The binder, a nanobody, covers a patch of helices and loops on a phosphohistidine phosphatase from Hyphomicrobiales. This surface combines nonpolar side chains, small loop residues and a cluster of acidic groups.

Target sequence: MPKLLLLRHAKSDWHSGARTDFERPLNARGREAAEAMGAFMAAEGLAPDLVLCSPSKRTRETLELVAKSLQLPEDVRFPEVLYEENDGDYQAVLRNEAGEARCCLVVGHNPMTYEAALSLAGDGASHDMARLAVKYPSGTLSILEFDAPWAELKTGSGRLTGYVRPADLTS

Starting binder: QVQLQESGGGLVQPGGSLRLSCAASGTIPSNHVMGWYRQAPGKERELVASIISGGLIGYAESVEGRFTISRDNVKNTLYLQMNSLKPEDTAMYYCRDISTRSWGQGTQVTVSS

Numbering runs sequentially along each chain and follows no antibody scheme. At the start, the binder's CDR1 loop meets target Leu118 and Thr155, CDR2 meets target Met129 and Ala133, and CDR3 reaches target Asp87, Asp89, Glu115 and Thr155. All structures, and every gain, loss or tie in binding, are computed rather than measured.

Q: Do Val33Gln and Gly58Asn together favour or disfavour binding to the target?

A: They are predicted to disfavour it strongly. In the starting binder, Val33 in CDR1 rests against target Leu118, and Gly58 in CDR2 grazes target Ala133. The candidate cannot be placed reliably on the target, so its contacts are unknown. Polar amides may suit these nonpolar partners poorly. The starting design stays.

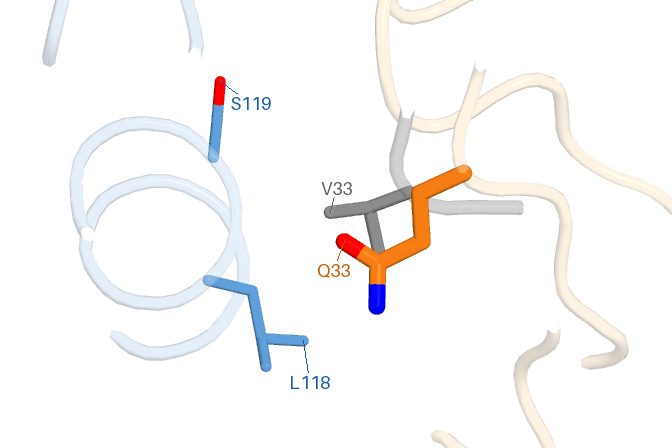
Val33Gln is shown with the old side chain in gray, the new one in orange, and target Leu118 and Ser119 in blue. Dashes in these pictures mark polar contacts in a single prediction; the description keeps to bonds found in a majority of the models.

Q: Is binding impaired by Ser50Ala with Gly58Met?

A: Yes, predicted binding is impaired. Both CDR2 positions originally brush target Ala133. Met58 now presses against it, while Ala50 has no lasting target contact. The lost hydroxyl or the added bulk may outweigh the new packing, and neither change is kept.

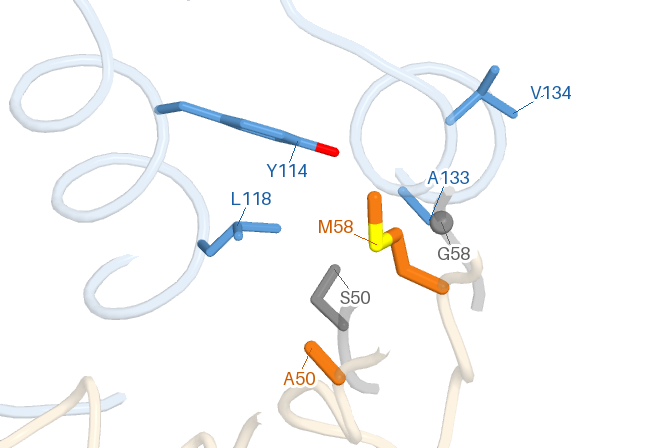
Ser50Ala and Gly58Met are shown with target Tyr114, Leu118, Ala133 and Val134.

Q: In which direction do Ile52Leu and Ser53Val shift affinity for the target?

A: Upward; predicted affinity rises sharply. In CDR2, Ile52 lies against target Ala133, whereas Leu52 also reaches target Leu118. Ser53 only skims target Ala121 and Gly122, but Val53 settles onto Gly122. Moving the branch point at 52 and replacing a polar side chain at 53 plausibly improve the nonpolar fit, though their shares cannot be separated. Both enter the best design so far.

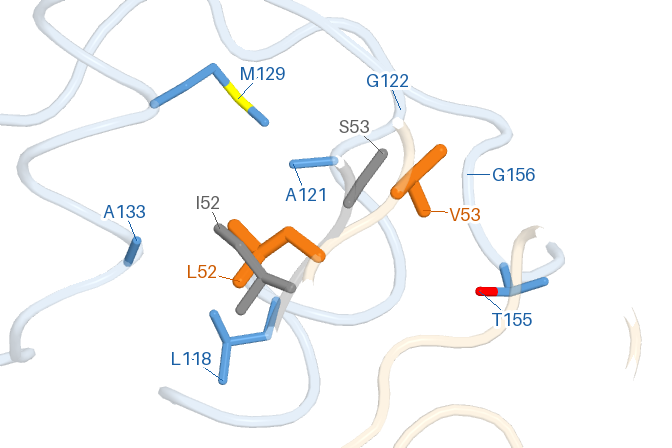
Ile52Leu and Ser53Val appear beside target Leu118, Ala121, Gly122 and Ala133.

Q: Is the version with Val33Ala and Gly54Asn a better binder than the best design so far?

A: Yes, it is predicted to be better. Ala33 in CDR1 keeps only a light touch on target Leu118. In CDR2, Asn54 brushes target Gly122 and Met129, where glycine has no stable contact, and binder Val53 gains packing against target Ser119. A smaller residue at 33 may let the neighbouring loop settle, or Asn54 may help directly. Both changes are carried forward.

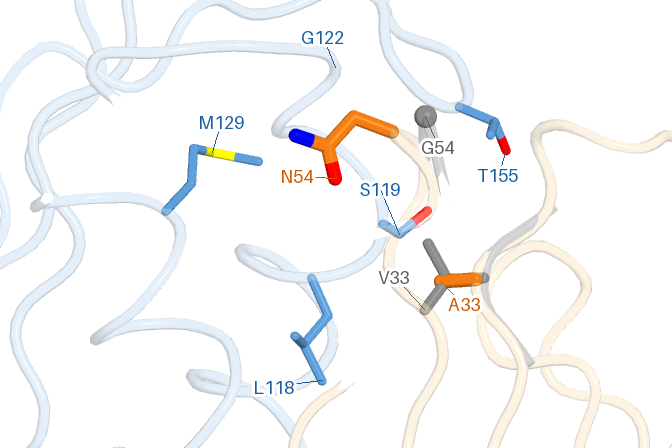
Val33Ala and Gly54Asn are drawn with target Leu118, Ser119, Gly122 and Met129.

Q: Does Ser99His favour or disfavour binding?

A: It strongly disfavours modelled binding and is dropped. Serine and histidine at this CDR3 position both hydrogen-bond to target Thr155 and lie against it. Elsewhere, binder Ser50 gains a hydrogen bond to the backbone of target Ala133, but binder Arg101 loses its salt bridge to target Asp89. Accommodating the ring may disturb the rest of CDR3.

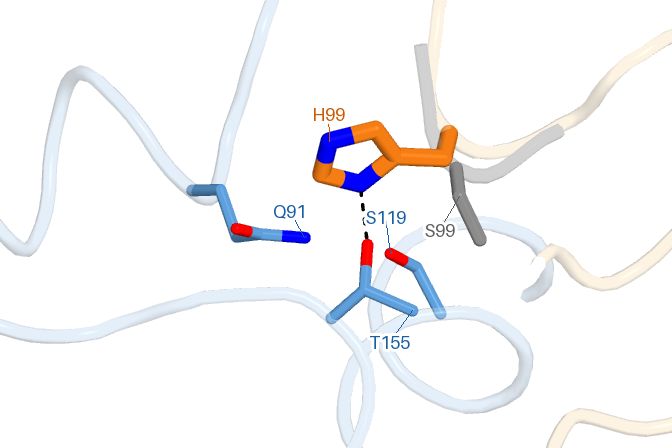
Ser99His is shown with target Gln91, Ser119 and Thr155.

Q: Is binding impaired by Ser99Ala?

A: No, it is predicted to be roughly preserved. Alanine gives up the hydrogen bond to target Thr155 and only grazes that residue and target Ser119, while binder Ser50 gains a bond to the backbone of target Ala133. The hydroxyl at 99 seems dispensable, or its loss is compensated. With no clear gain, Ser99 stays.

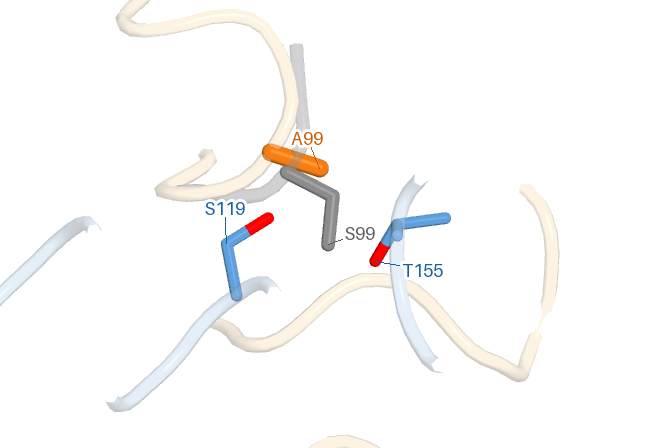
Ser99Ala appears beside target Ser119 and Thr155.

Q: Which way do Asn31Gly and Asn54Trp move affinity?

A: Downward; predicted affinity drops steeply. Position 31 in CDR1 skims target Thr155 either way. Trp54 replaces asparagine's light contacts with packing against target Ala121 and Met129, but binder Val53 loses its packing against target Gly122. The large indole may displace CDR2, or glycine may loosen CDR1. Both asparagines stay.

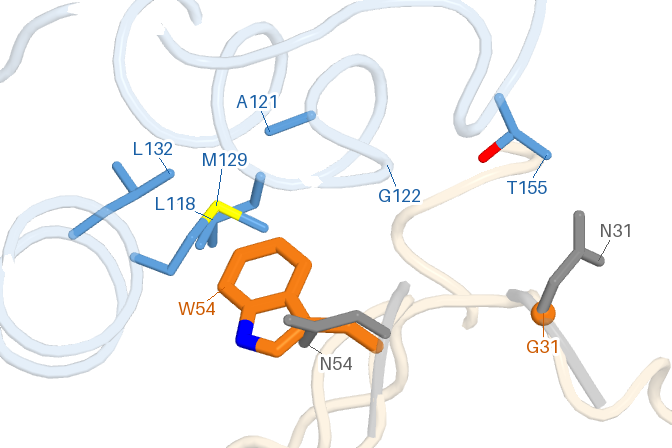
Asn31Gly and Asn54Trp are shown with target Ala121, Gly122, Met129 and Thr155.

Q: Is the Ile98Tyr candidate a better binder than the best design so far?

A: No, it is expected to be poorer. Both side chains at this CDR3 position rest on target Glu115 and Leu118, so the contacts do not explain the loss. The site may suit a compact aliphatic group better than a long phenol. Ile98 stays.

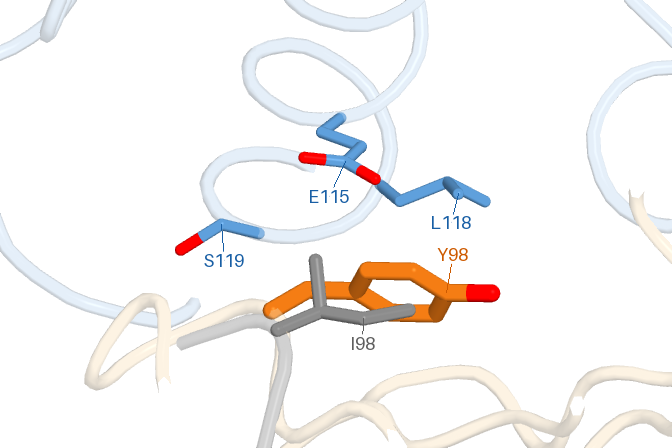
Ile98Tyr is drawn with target Glu115, Leu118 and Ser119.

Q: Do Asn31Gly and Gly58Thr favour or disfavour binding?

A: They heavily disfavour predicted binding and are discarded. Gly31 keeps the faint contact with target Thr155. Thr58 turns a light touch on target Ala133 into packing and a hydrogen bond to its backbone, yet binder Val53 again loses its packing against target Gly122. Both candidates containing Asn31Gly share that loss, which casts suspicion on the change without isolating it.

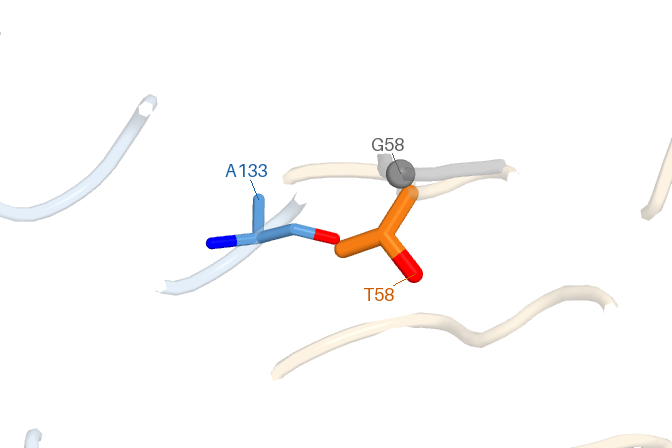
Gly58Thr is shown beside target Ala133.

Q: Is binding impaired by Ser50Lys with Gly58Pro?

A: Yes, severely, according to the prediction. Ser50 and Gly58 both lie just within reach of target Ala133, and the candidate has no dependable bound structure to compare. A long charged lysine may not fit there, and proline may distort the backbone. Neither is kept.

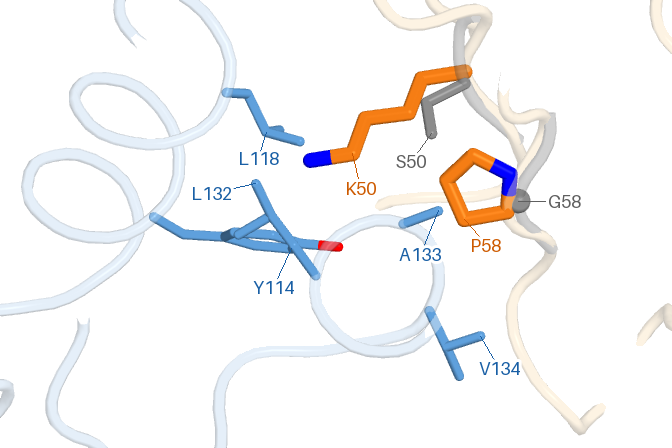
Ser50Lys and Gly58Pro are laid onto the earlier design's pose, with target Tyr114, Leu118, Leu132, Ala133 and Val134.

Q: In which direction do Val53Thr and Gly58Phe shift affinity?

A: Downward, by a large predicted margin. Val53 nestles against target Ser119, Gly122 and Thr155. The similarly shaped but polar Thr53 retains only Ser119 of these and hydrogen-bonds to the backbone of target Ala121. Phe58 adds packing against target Ala133 and Val134. Lost nonpolar contact at 53 or bulk at 58 could be responsible, and both changes are dropped.

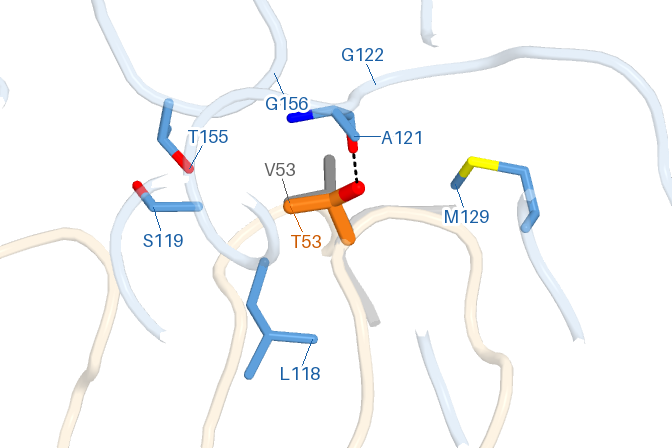
Val53Thr appears with target Ser119, Ala121, Gly122 and Thr155.

Q: Does the version with Arg96Gln and Arg101His bind better than the best design so far?

A: No, it is modelled as a poorer binder. In CDR3, Arg96 forms salt bridges with target Asp87 and Glu115, and Arg101 with target Asp89. Gln96 and His101 both hydrogen-bond to Glu115, but the salt bridges vanish, as does the bond from binder framework residue Tyr37 to Glu115. This acidic patch probably prefers positive charge to neutral hydrogen bonding. Both arginines stay.

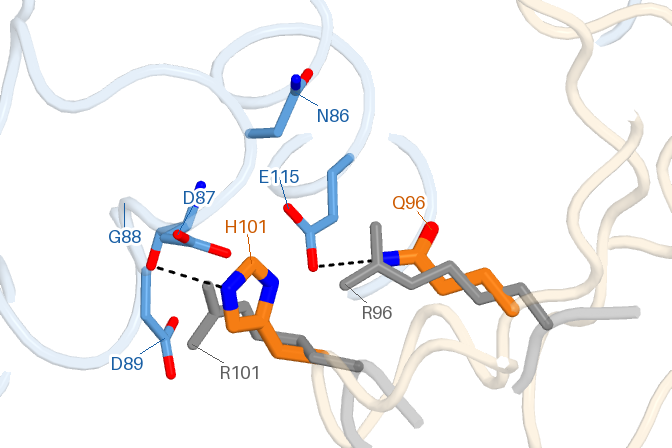
Arg96Gln and Arg101His are shown with target Asp87, Asp89 and Glu115.

Q: Does Leu52Phe favour or disfavour binding?

A: It strongly disfavours computed binding. Leu52 sits against target Leu118 and Ala133, while Phe52 keeps Leu118 and trades Ala133 for target Met129 and Leu132. Since both side chains are nonpolar, shape is the likelier cause, with a rigid ring fitting less well than a branched chain. Leu52 stays.

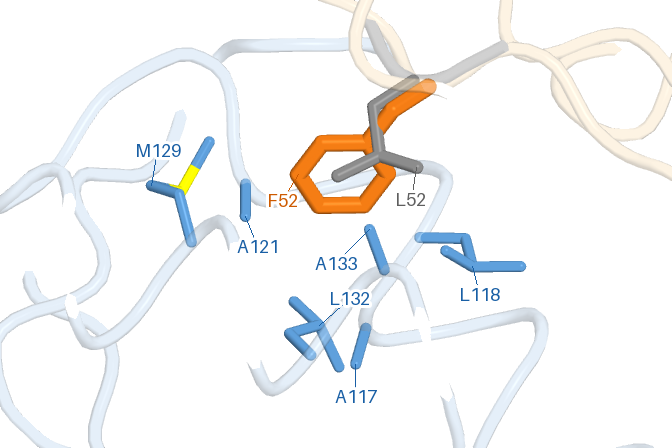
Leu52Phe is drawn among target Leu118, Met129, Leu132 and Ala133.

Q: Is binding impaired by Ala33Tyr with Leu52Trp?

A: Yes, predicted binding is greatly impaired. Tyr33 presses on target Leu118, which alanine only brushes. Trp52 hydrogen-bonds to that residue's backbone and extends its packing to target Ala121, Met129 and Leu132. The binder shifts, and its His32 gains bonds to the backbone of target Leu118 and Ser119. However, binder Val53 loses packing against target Ser119 and Gly122, and binder Ile98 against target Leu118. The two rings seem to make room at their neighbours' expense, and neither is kept.

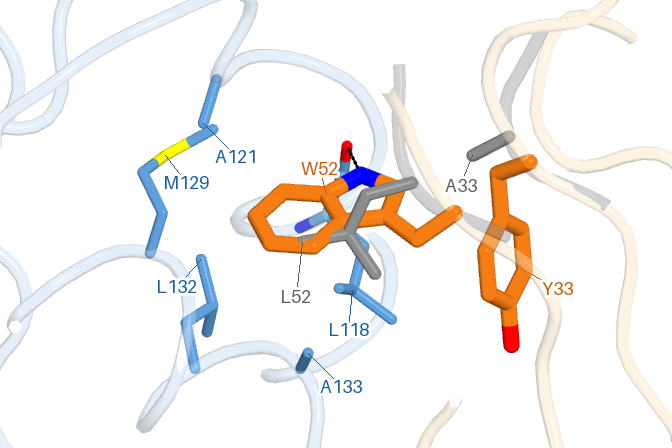
Ala33Tyr and Leu52Trp appear with target Leu118, Ala121, Met129, Leu132 and Ala133.

Q: Which way does Leu56Thr move affinity?

A: Upward; affinity is expected to rise. Either residue at this CDR2 position lies against target Met129. With threonine, binder Leu52 also reaches target Met129 and Leu132, and binder Ser50 hydrogen-bonds to the backbone of target Ala133, although binder Val53 loses packing against target Ser119. The shorter side chain may let CDR2 sit closer to the helix. Thr56 joins the best design so far.

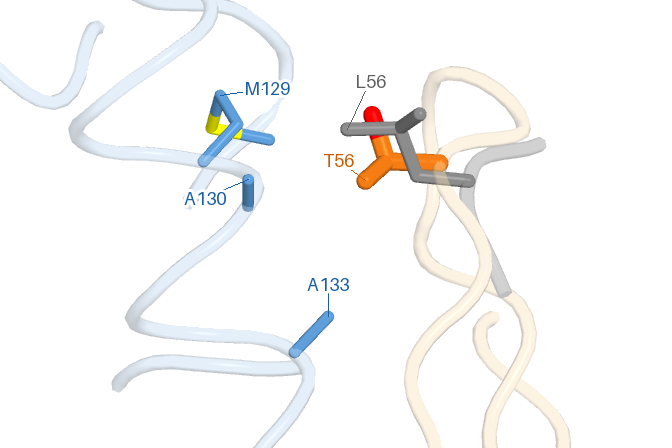
Leu56Thr is shown with target Met129, Ala130 and Ala133.

Q: Is the Val53Pro candidate a better binder than the best design so far?

A: No, they are predicted to be on par. Val53 rests on target Gly122 and Gly156, and Pro53 on target Ala121 and Gly156. Either compact nonpolar residue seems to serve, which also suggests that losing Gly122 packing cannot alone explain the earlier setbacks. Val53 stays.

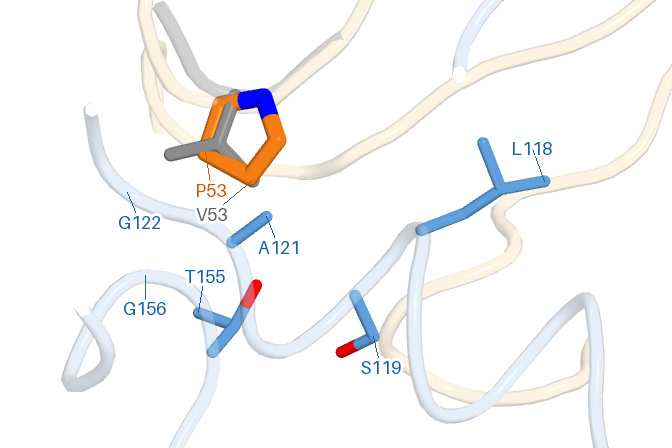
Val53Pro is drawn with target Ala121, Gly122 and Gly156.

Q: Do Ile57Asp and Ser99Thr favour or disfavour binding?

A: They are predicted to disfavour it strongly. Position 57 in CDR2 grazes target Ala133 before and after, while Thr99 keeps its packing against target Thr155 and adds a hydrogen bond. Binder Val53 regains target Ser119, but binder Thr56 loses its packing against target Met129. A new negative charge may unsettle CDR2, or the extra methyl may crowd CDR3. Neither change is kept.

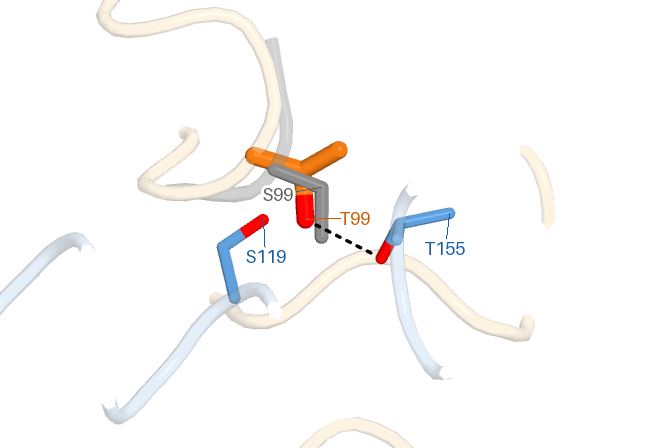
Ser99Thr appears beside target Ser119 and Thr155.

The best design overall carries Val33Ala, Ile52Leu, Ser53Val, Gly54Asn and Leu56Thr. It is predicted to bind far better than the start, with a confidently modelled interface.

Final binder: QVQLQESGGGLVQPGGSLRLSCAASGTIPSNHAMGWYRQAPGKERELVASILVNGTIGYAESVEGRFTISRDNVKNTLYLQMNSLKPEDTAMYYCRDISTRSWGQGTQVTVSS

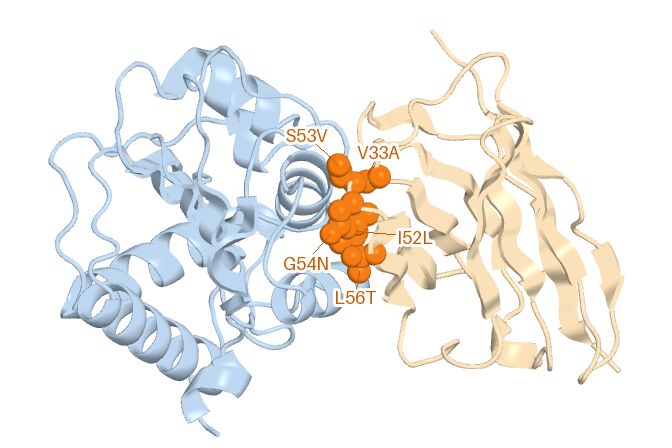
The final complex shows the target in pale blue and the binder in pale orange, with side chains that differ from the start as orange spheres.

Against this target, the predictions favour a CDR2 of modestly sized side chains. Leucine at binder position 52 covers target Leu118, Met129, Leu132 and Ala133, and valine or proline at 53 fits the loops around target Gly156. Binder Asn54 and Thr56 meet target Met129, while binder Ser50 bonds to the target backbone. Alanine at 33 accompanies this arrangement, though its own share is untested.

In CDR3, the predictions favour arginines at 96 and 101 facing target Glu115, Asp87 and Asp89, isoleucine at 98 over target Glu115 and Leu118, and serine or alanine at 99. Binder framework residues Tyr37 and Leu47, never varied, contact target Glu115 and Tyr114 respectively.

The predictions argue against aromatic rings at 52, 98 and 99, and against replacing both arginines. Replacing Gly58 or Asn31, placing large rings at 33 or 54, and putting aspartate at 57 also look risky, although that evidence comes only from paired changes. Extra bulk often adds contacts here while lowering predicted affinity, so each change is best judged by its effect on the whole interface.